Interviewer: The starting design is a nanobody against a DUF6455 domain-containing protein from Alphaproteobacteria.

Target sequence: MAQIPLGDIERHFWLTRSVARTIGVSFTEALAEKRLTEEGYAELITRCRAAGCTERCQLWLACQQGRAEAAPEFCTNAEALDRLR

Starting nanobody: QWQLVESGGGLVQAGGSLRLSCTASGFTFSNYIMGWYRQTAGNEREWVAFILVGGVTLYADSVKGRFTISRDNAKNTVYLQMNSLKPEDTAVYYCAARDEDTATPFDSDNSYWGQGTPVTVSS

Predicted starting complex, target first:
């Protein structure tokens, strides 16, 4: 079986930020307040790239009207994002 | 009216260096995520680098270690230092600015784009 390639870093940068913002997390604020390290931020993006959930995530984002109470259950970053709230 | 004006493109030999600049006006530069993209004929625009409001940088794998993005908020300018250039780096390079509140990469109306500066890397 061939390895599944990682998703585009730029696409998953925006997907990760979009999910975070939808649940009330600002990465800019978290980094400034040291609640998130630069390494931790890179890890969030990498997990999103590896997860294979781009289409589900895009659909979930399109269905949100304003803030959501939590990241979607399929999101591999759900625990990490919840901790940053 | 906002503007983004790129400069610094040109012809360079493989292994060489160029420094691109992008000067902004008409918006609060320090509040925007700044980025560089590039495009070859017949292809979709490819992301190159971002620099966040707080200064954290991100790079495409194809340029990591060779390109450095930086910003000077006092001059409303973002730079792309391109070292160890390869023929595959040949493209038109575009500066982009996005409000930190942009929700999705699919909403291009929330981005400001420059007109582009061509870079040719000869073998």
């Amino acid at each position: 079986m061939a390895q599944i390639p990682l998703g585009d870093i730029e696409r998953h940068f925006w997907l990760t930020r979009s999910v975070a913002r939808t649940i009330g997390v600002s990465f800019t604020e978290a980094l400034a307040e040291k609640r998130l390290t630069e390494e931790g931020y890179a890890e969030l993006i990498t997990r999103c790239r590896a997860a294979g959930c781009t289409e589900r995530c895009q659909l979930w984002l399109a269905c949100q009207q304003g803030r959501a109470e939590a990241a979607p259950e399929f999101c591999t970053n759900a625990e990490a994002l919840d901790r940053l709230r | 009216q906002w503007q983004l004006v790129e400069s610094g493109g040109g012809l360079v030999q493989a292994g060489g260096s160029l420094r691109l600049s992008c000067t902004a006006s008409g918006f609060t530069f320090s509040n925007y995520i700044m980025g560089w993209y590039r495009q070859t004929a017949g292809n979709e625009r490819e992301w190159v680098a971002f620099i966040l409001v707080g200064g954290v940088t991100l790079y495409a794998d194809s340029v990591k270690g060779r390109f450095t993005i930086s910003r000077d908020n006092a001059k409303n300018t973002v730079y792309l230092q391109m070292n160890s250039l390869k023929p595959e780096d040949t493209a038109v390079y575009y500066c982009a600015a996005r409000d930190e509140d942009t929700a999705t990469p699919f909403d291009s109306d929330n981005s400001y784009w420059g007109q582009g500066t061509p870079v040719t890397v000869s073998s």

How does it sit on the target?

Designer: All structures and outcomes here are computed, not measured. Numbering is sequential along each chain, with no antibody scheme.

The nanobody covers a largely helical patch. Its Ile33, in CDR1, and Phe50, in CDR2, lie against target Phe13 and Trp14. Phe50 also meets target Glu10, as do framework residues Tyr37 and Trp47. Binder Leu52 and Leu58 rest on target Phe13. From CDR3, Arg98 and Pro105 touch target Trp14, while Glu100 reaches target Arg21 and Thr28.

Interviewer: True or false: mutating binder Glu100 to Asp and Thr104 to Arg costs some binding.

Designer: False; predicted binding improves. Glu100 has a backbone hydrogen bond with target Arg21 and a hydrogen bond to Thr28. The shorter Asp keeps the latter and forms a salt bridge with target Arg17. Thr104 only grazes target Ser18, whereas Arg bonds to the backbone of target Gln64. Binder Val53 also settles against Thr28. This design cannot separate the two mutations, and both carry forward into the reference, the best design so far.

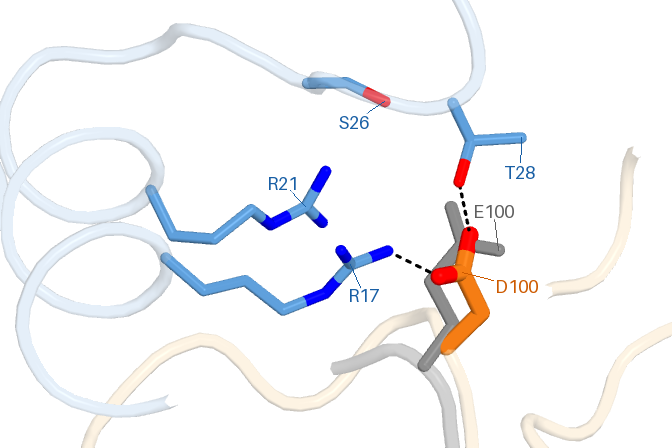
Glu100 to Asp, with the old side chain gray, the new one orange, and target Arg17, Arg21, Ser26 and Thr28 blue. Each close-up shows one of several predicted models, with close polar atoms joined by dashes; the text goes by what most predictions agree on, which may be fewer bonds.

Interviewer: What is the effect of binder Phe50 to Ala?

Designer: Very unfavourable: predicted binding suffers badly. The ring spans target Glu10, Phe13 and Trp14, and with Ala the nanobody can no longer be placed reliably. A methyl group probably leaves too much of that space empty.

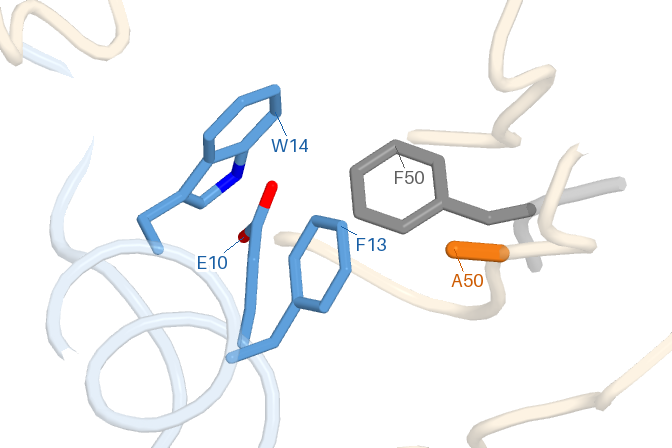
Phe50 to Ala, beside target Glu10, Phe13 and Trp14.

Interviewer: Characterise the binding outcome of binder Asp101 to Ser.

Designer: Essentially unchanged in the prediction. Asp forms a salt bridge with target Arg21, which Ser hardly reaches, so that charge pair looks dispensable. The reference keeps Asp.

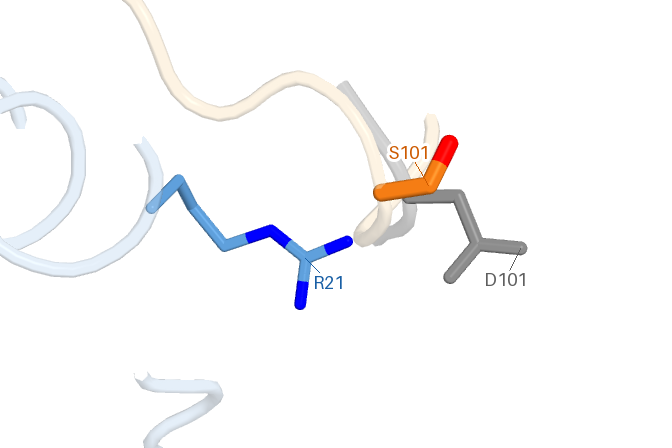
Asp101 to Ser, beside target Arg21.

Interviewer: Is binding lower or higher after binder Arg104 to Leu?

Designer: Neither; it is predicted to be about the same. Leu gives up the hydrogen bond to the backbone of target Gln64 and just brushes target Ser18. That bond seems to contribute little, though Arg stays in the reference.

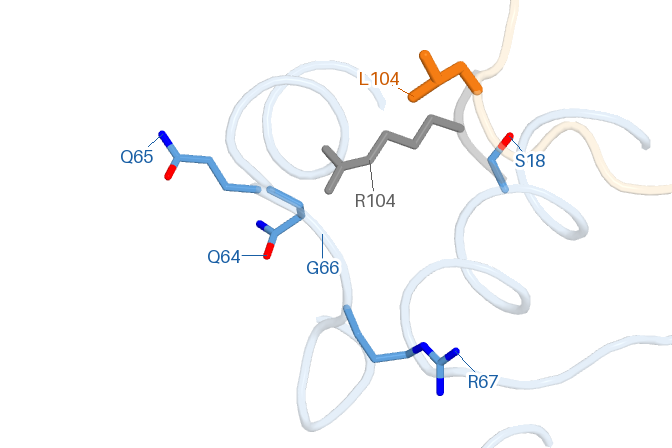
Arg104 to Leu, with target Ser18 and Gln64 through Arg67.

Interviewer: Do binder Leu52 to Asp and Leu58 to Tyr together strengthen the hold?

Designer: No, modelled binding gets much weaker. Leu52 lies against target Phe13 and Tyr41, and Asp trades that for a salt bridge with target Arg17. Tyr58 keeps the leucine's contact with Phe13 and adds target Ile9, Tyr41 and Ile45. Placing a charge beside aromatic rings may be costly, or the tyrosine may crowd the site. Neither mutation is kept.

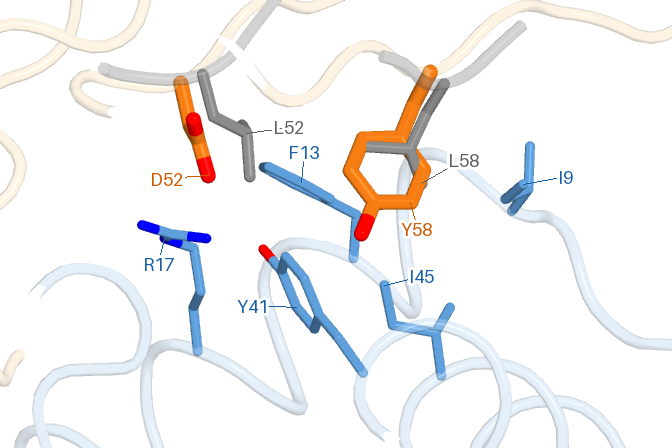
Leu58 to Tyr and Leu52 to Asp, among target Ile9, Phe13, Arg17, Tyr41 and Ile45.

Interviewer: Is binder Arg98 to Trp tolerated without loss of affinity?

Designer: Yes, and predicted affinity even improves. Both side chains lie against target Trp14, but a broad, rigid indole plausibly suits that ring better than a flexible, charged chain does. This design becomes the reference.

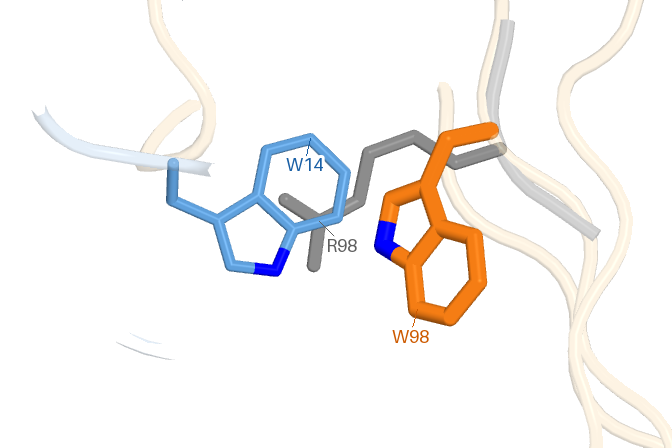
Arg98 to Trp, beside target Trp14.

Interviewer: True or false: binder Asp101 to Arg costs some binding.

Designer: False; it gains binding in the prediction. The salt bridge with target Arg21 goes, and the new side chain only skims target Arg17 and Arg21. Binder Thr102 gains a backbone hydrogen bond with Arg17, while binder Arg104 loses its bond to target Gln64. The new arginine's own contacts don't explain the gain, though the loop may settle more favourably. Arg101 joins the reference.

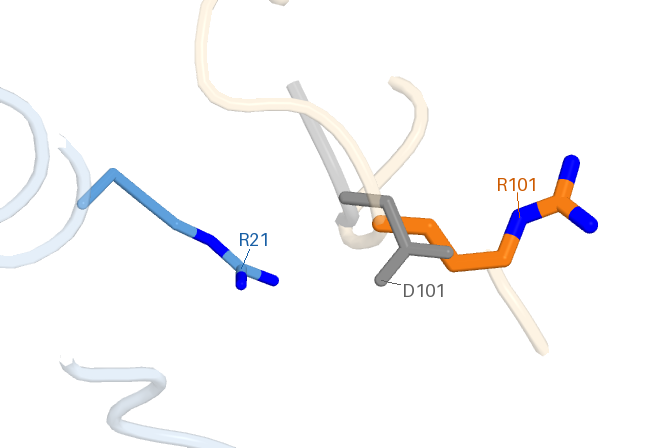
Asp101 to Arg, beside target Arg21.

Interviewer: Characterise the effect of binder Leu52 to Val.

Designer: Neutral: computed binding is about level. Val still touches target Phe13 and Tyr41, so a smaller hydrophobic residue appears sufficient. Binder Val56 picks up target Leu31 and binder Asp100 pairs with target Arg21, while binder Leu58 leaves target Ile45. The reference keeps Leu52.

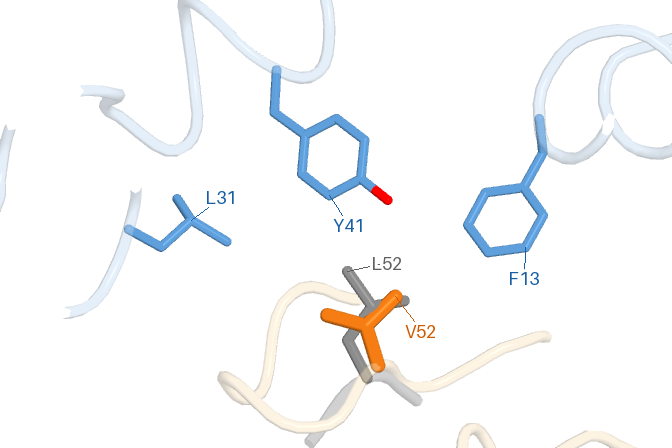
Leu52 to Val, with target Phe13, Leu31 and Tyr41.

Interviewer: What is the outcome of binder Leu52 to Asp with Thr102 to Ile?

Designer: Impaired binding, as modelled, so neither is kept. Asp loses the leucine's packing against target Phe13 and Tyr41, making only glancing contact with Tyr41 and Leu31. Ile102 preserves the backbone bond with target Arg17. Binder Leu58 and Ala103 lose their contacts with target Ile45 and Arg21, respectively, although binder Asp100 gains a salt bridge with Arg21. Both designs containing Asp52 fall behind, which suggests a preference for a hydrophobic residue, but neither tests it alone.

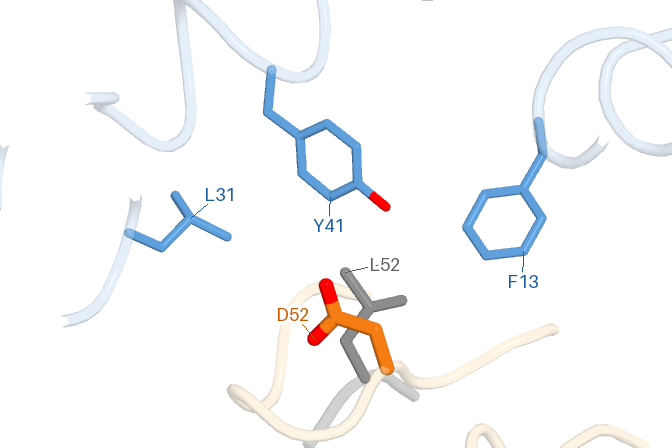
Leu52 to Asp, with target Phe13, Leu31 and Tyr41.

Interviewer: Is binding lower or higher after binder Phe50 to Val?

Designer: Far lower, by prediction. Of target Glu10, Phe13 and Trp14, Val reaches only Phe13, and the nanobody shifts position. Being hydrophobic is apparently not enough without the reach and flat shape of the ring.

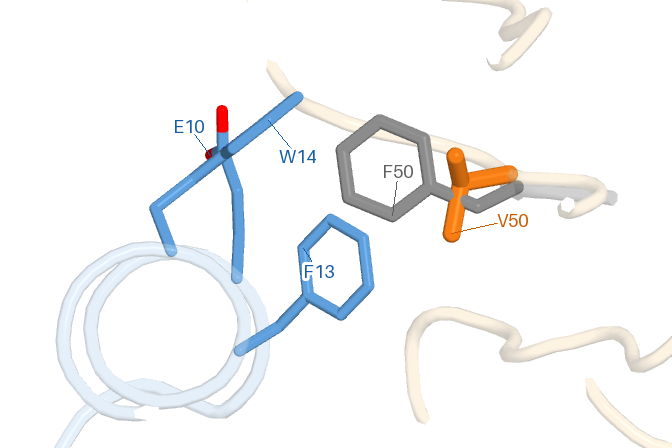
Phe50 to Val, beside target Glu10, Phe13 and Trp14.

Interviewer: Does binder Trp98 to Gln strengthen the hold?

Designer: No, binding is predicted to weaken sharply. Gln still touches target Trp14, but offers a smaller, more polar surface, probably a poor substitute for a ring. Binder Thr102 also loses its backbone bond with target Arg17.

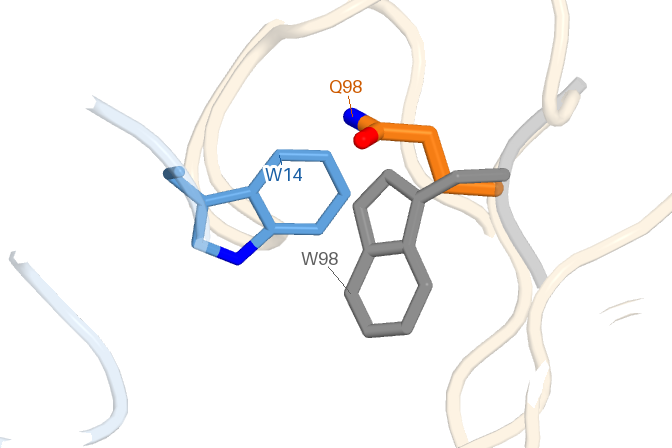
Trp98 to Gln, beside target Trp14.

Interviewer: Is binder Thr102 to Glu tolerated?

Designer: Yes, with expected affinity about the same. The hydrogen bond with target Arg17 persists, and binder Pro105 gains contact with that residue. Because the bond uses the backbone, the side chain may matter little. The reference keeps Thr.

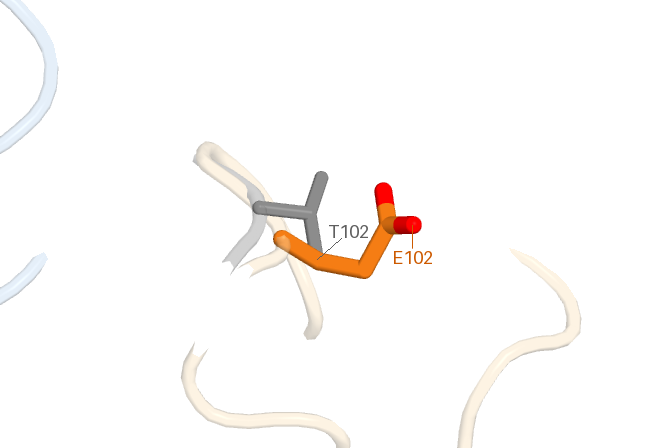
Thr102 to Glu, with no target residue near enough to be drawn.

Interviewer: True or false: mutating binder Asp100 back to Glu costs some binding.

Designer: True, and the predicted loss is large. Glu retains the salt bridge with target Arg17 and the hydrogen bond to target Thr28, even adding packing there. However, the backbone bonds with target Arg17 and Arg21 disappear, as does the one between binder Thr102 and Arg17. The extra methylene probably pushes the loop out of register. This also suggests that Asp100 helps in the design that introduces it alongside Arg104.

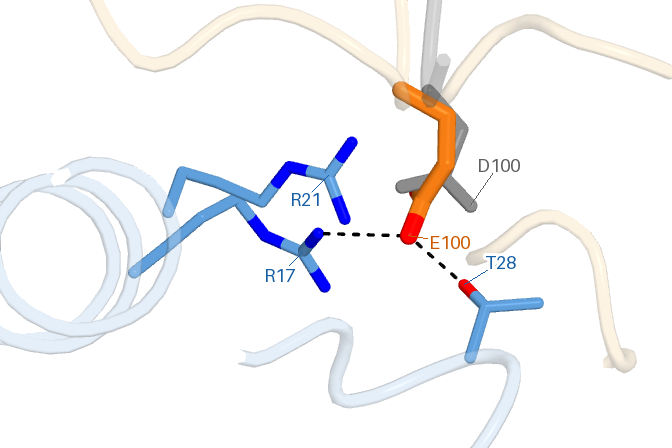
Asp100 to Glu, with target Arg17, Arg21 and Thr28.

Interviewer: How would you characterise the effect of binder Trp98 to Phe?

Designer: Neutral: modelled binding holds steady. Phe also lies against target Trp14, so a smaller aromatic ring seems to serve. Binder Asp100 pairs with target Arg21 and binder Arg104 regains target Gln64, while binder Leu58 loses target Ile45. Trp stays in the reference.

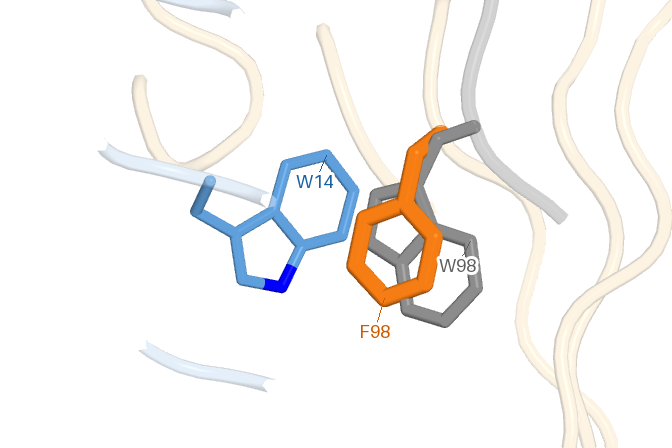
Trp98 to Phe, beside target Trp14.

Interviewer: And the outcome of binder Phe50 to Tyr with Asp99 to Gly?

Designer: Severely impaired binding is predicted. Tyr keeps the ring's contacts with target Glu10, Phe13 and Trp14 and adds a hydrogen bond to Trp14. Gly makes a backbone bond with target Arg17, which Asp99 scarcely meets. Other contacts rearrange: some form, but binder Ile33, Val56 and Leu58 lose target Trp14, Tyr41 and Ile45, respectively. The hydroxyl may disturb the packing, or glycine may loosen the loop; this design cannot tell which.

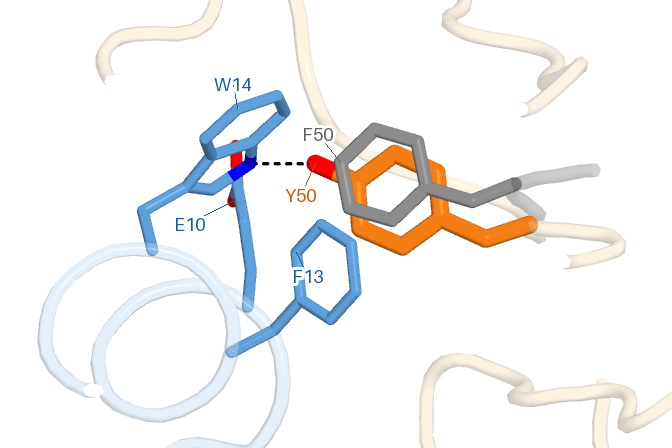
Phe50 to Tyr, beside target Glu10, Phe13 and Trp14.

Interviewer: Is binding lower or higher with binder Trp98 to Asp?

Designer: Lower, in the prediction. Asp still meets target Trp14, but binder Pro105 no longer does. A small carboxylate presumably covers that aromatic surface poorly.

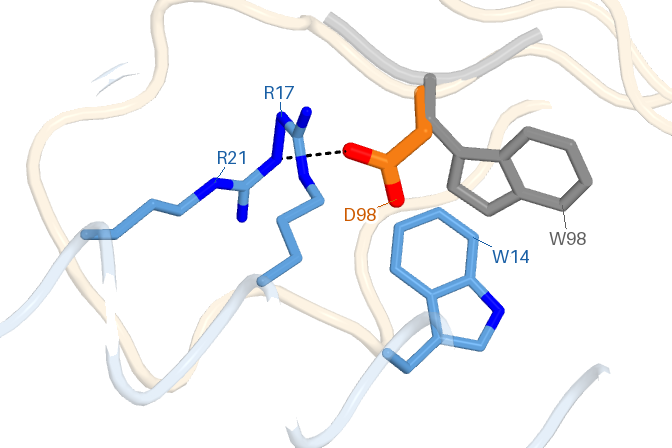
Trp98 to Asp, with target Trp14, Arg17 and Arg21.

Interviewer: Do binder Gly54 to Met and Trp98 to Gln tighten the hold?

Designer: No, computed binding is far weaker. Met reaches target Thr28 and Ala32, where Gly has no lasting contact. Gln remains against target Trp14, but binder Ile33 comes away from target Phe13, Trp14 and Arg17. Gln98 alone already brings a large predicted loss, and the added packing does not rescue it.

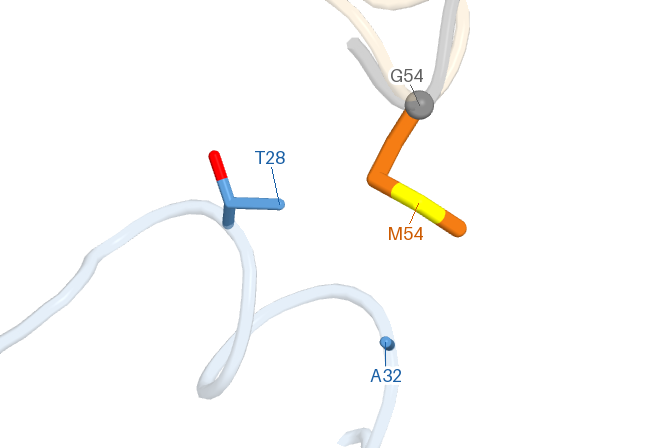
Gly54 to Met, beside target Thr28 and Ala32.

Interviewer: Is binder Trp98 to Val tolerated without loss of affinity?

Designer: No, predicted affinity drops. Val still touches target Trp14, while binder Asp100 gains a salt bridge with target Arg21 and binder Leu58 loses target Ile45. Those shifts also accompany Phe98, so the missing aromatic face is the likelier cause.

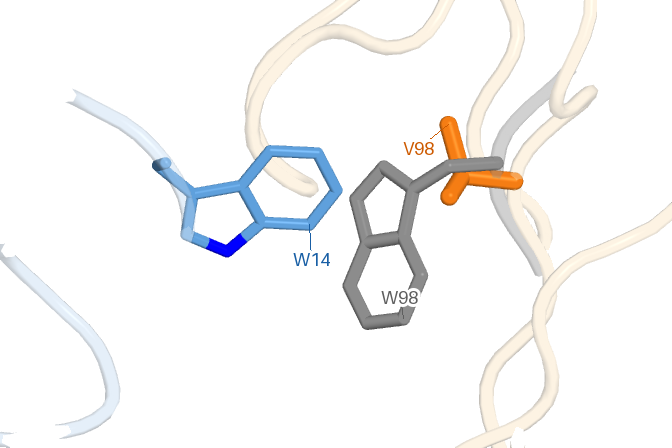
Trp98 to Val, beside target Trp14.

Interviewer: True or false: binder Trp98 to Gln with Phe106 to Pro costs some binding.

Designer: True, predicted binding falls. Both original rings lie against target Trp14; Gln maintains contact, but Pro hardly reaches it. The drop is milder than with Gln98 alone, which the contacts don't explain, so it cannot be taken as evidence that Phe106 is essential.

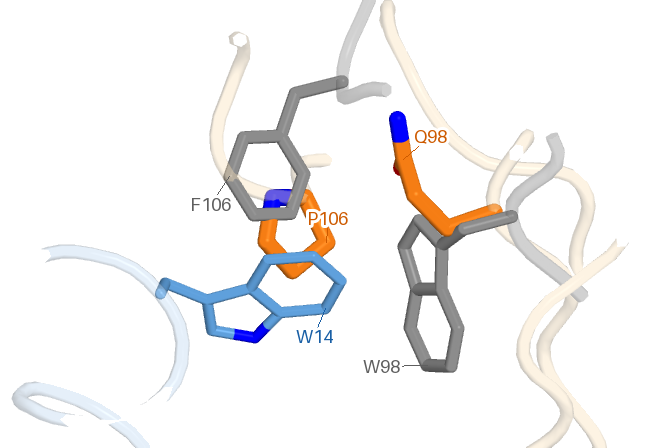
Trp98 to Gln and Phe106 to Pro, beside target Trp14.

Interviewer: Which design comes out best overall?

Designer: The one carrying Arg98 to Trp, Glu100 to Asp, Asp101 to Arg and Thr104 to Arg, all in CDR3. It is predicted to bind far better than the starting nanobody, and its interface is modelled with confidence.

Its sequence is: QWQLVESGGGLVQAGGSLRLSCTASGFTFSNYIMGWYRQTAGNEREWVAFILVGGVTLYADSVKGRFTISRDNAKNTVYLQMNSLKPEDTAVYYCAAWDDRTARPFDSDNSYWGQGTPVTVSS

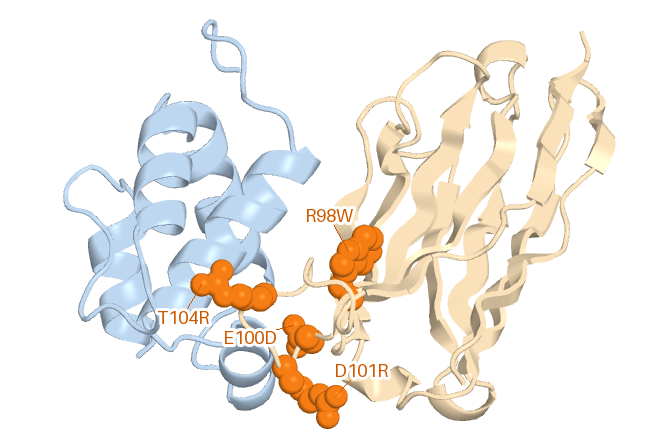
The whole final complex, with the target pale blue, the binder pale orange and the side chains that differ from the start as orange spheres.

Interviewer: What does this target want from a binder?

Designer: The predictions favor aromatic and hydrophobic cover for target Phe13 and Trp14. On the binder, that means Phe at 50, Trp or Phe at 98, and probably a hydrophobic residue such as Leu or Val at 52. Binder Ile33, Tyr37, Trp47 and Leu58 surround this core, though none is tested alone.

They also favor Asp at binder position 100, where a short acid engages target Arg17 and Thr28 while preserving the loop's backbone hydrogen bonds. Arg is preferred at 101, for reasons the contacts leave unclear, and positions 102 and 104 tolerate some variation.

The changes to avoid are shrinking binder Phe50, putting a nonaromatic residue at 98 and lengthening Asp100 to Glu. Asp52 and Tyr50 are suspect too, though each appears only alongside another mutation. In these predictions, a new salt bridge or hydrogen bond does not make up for disturbed packing around the target's aromatic rings.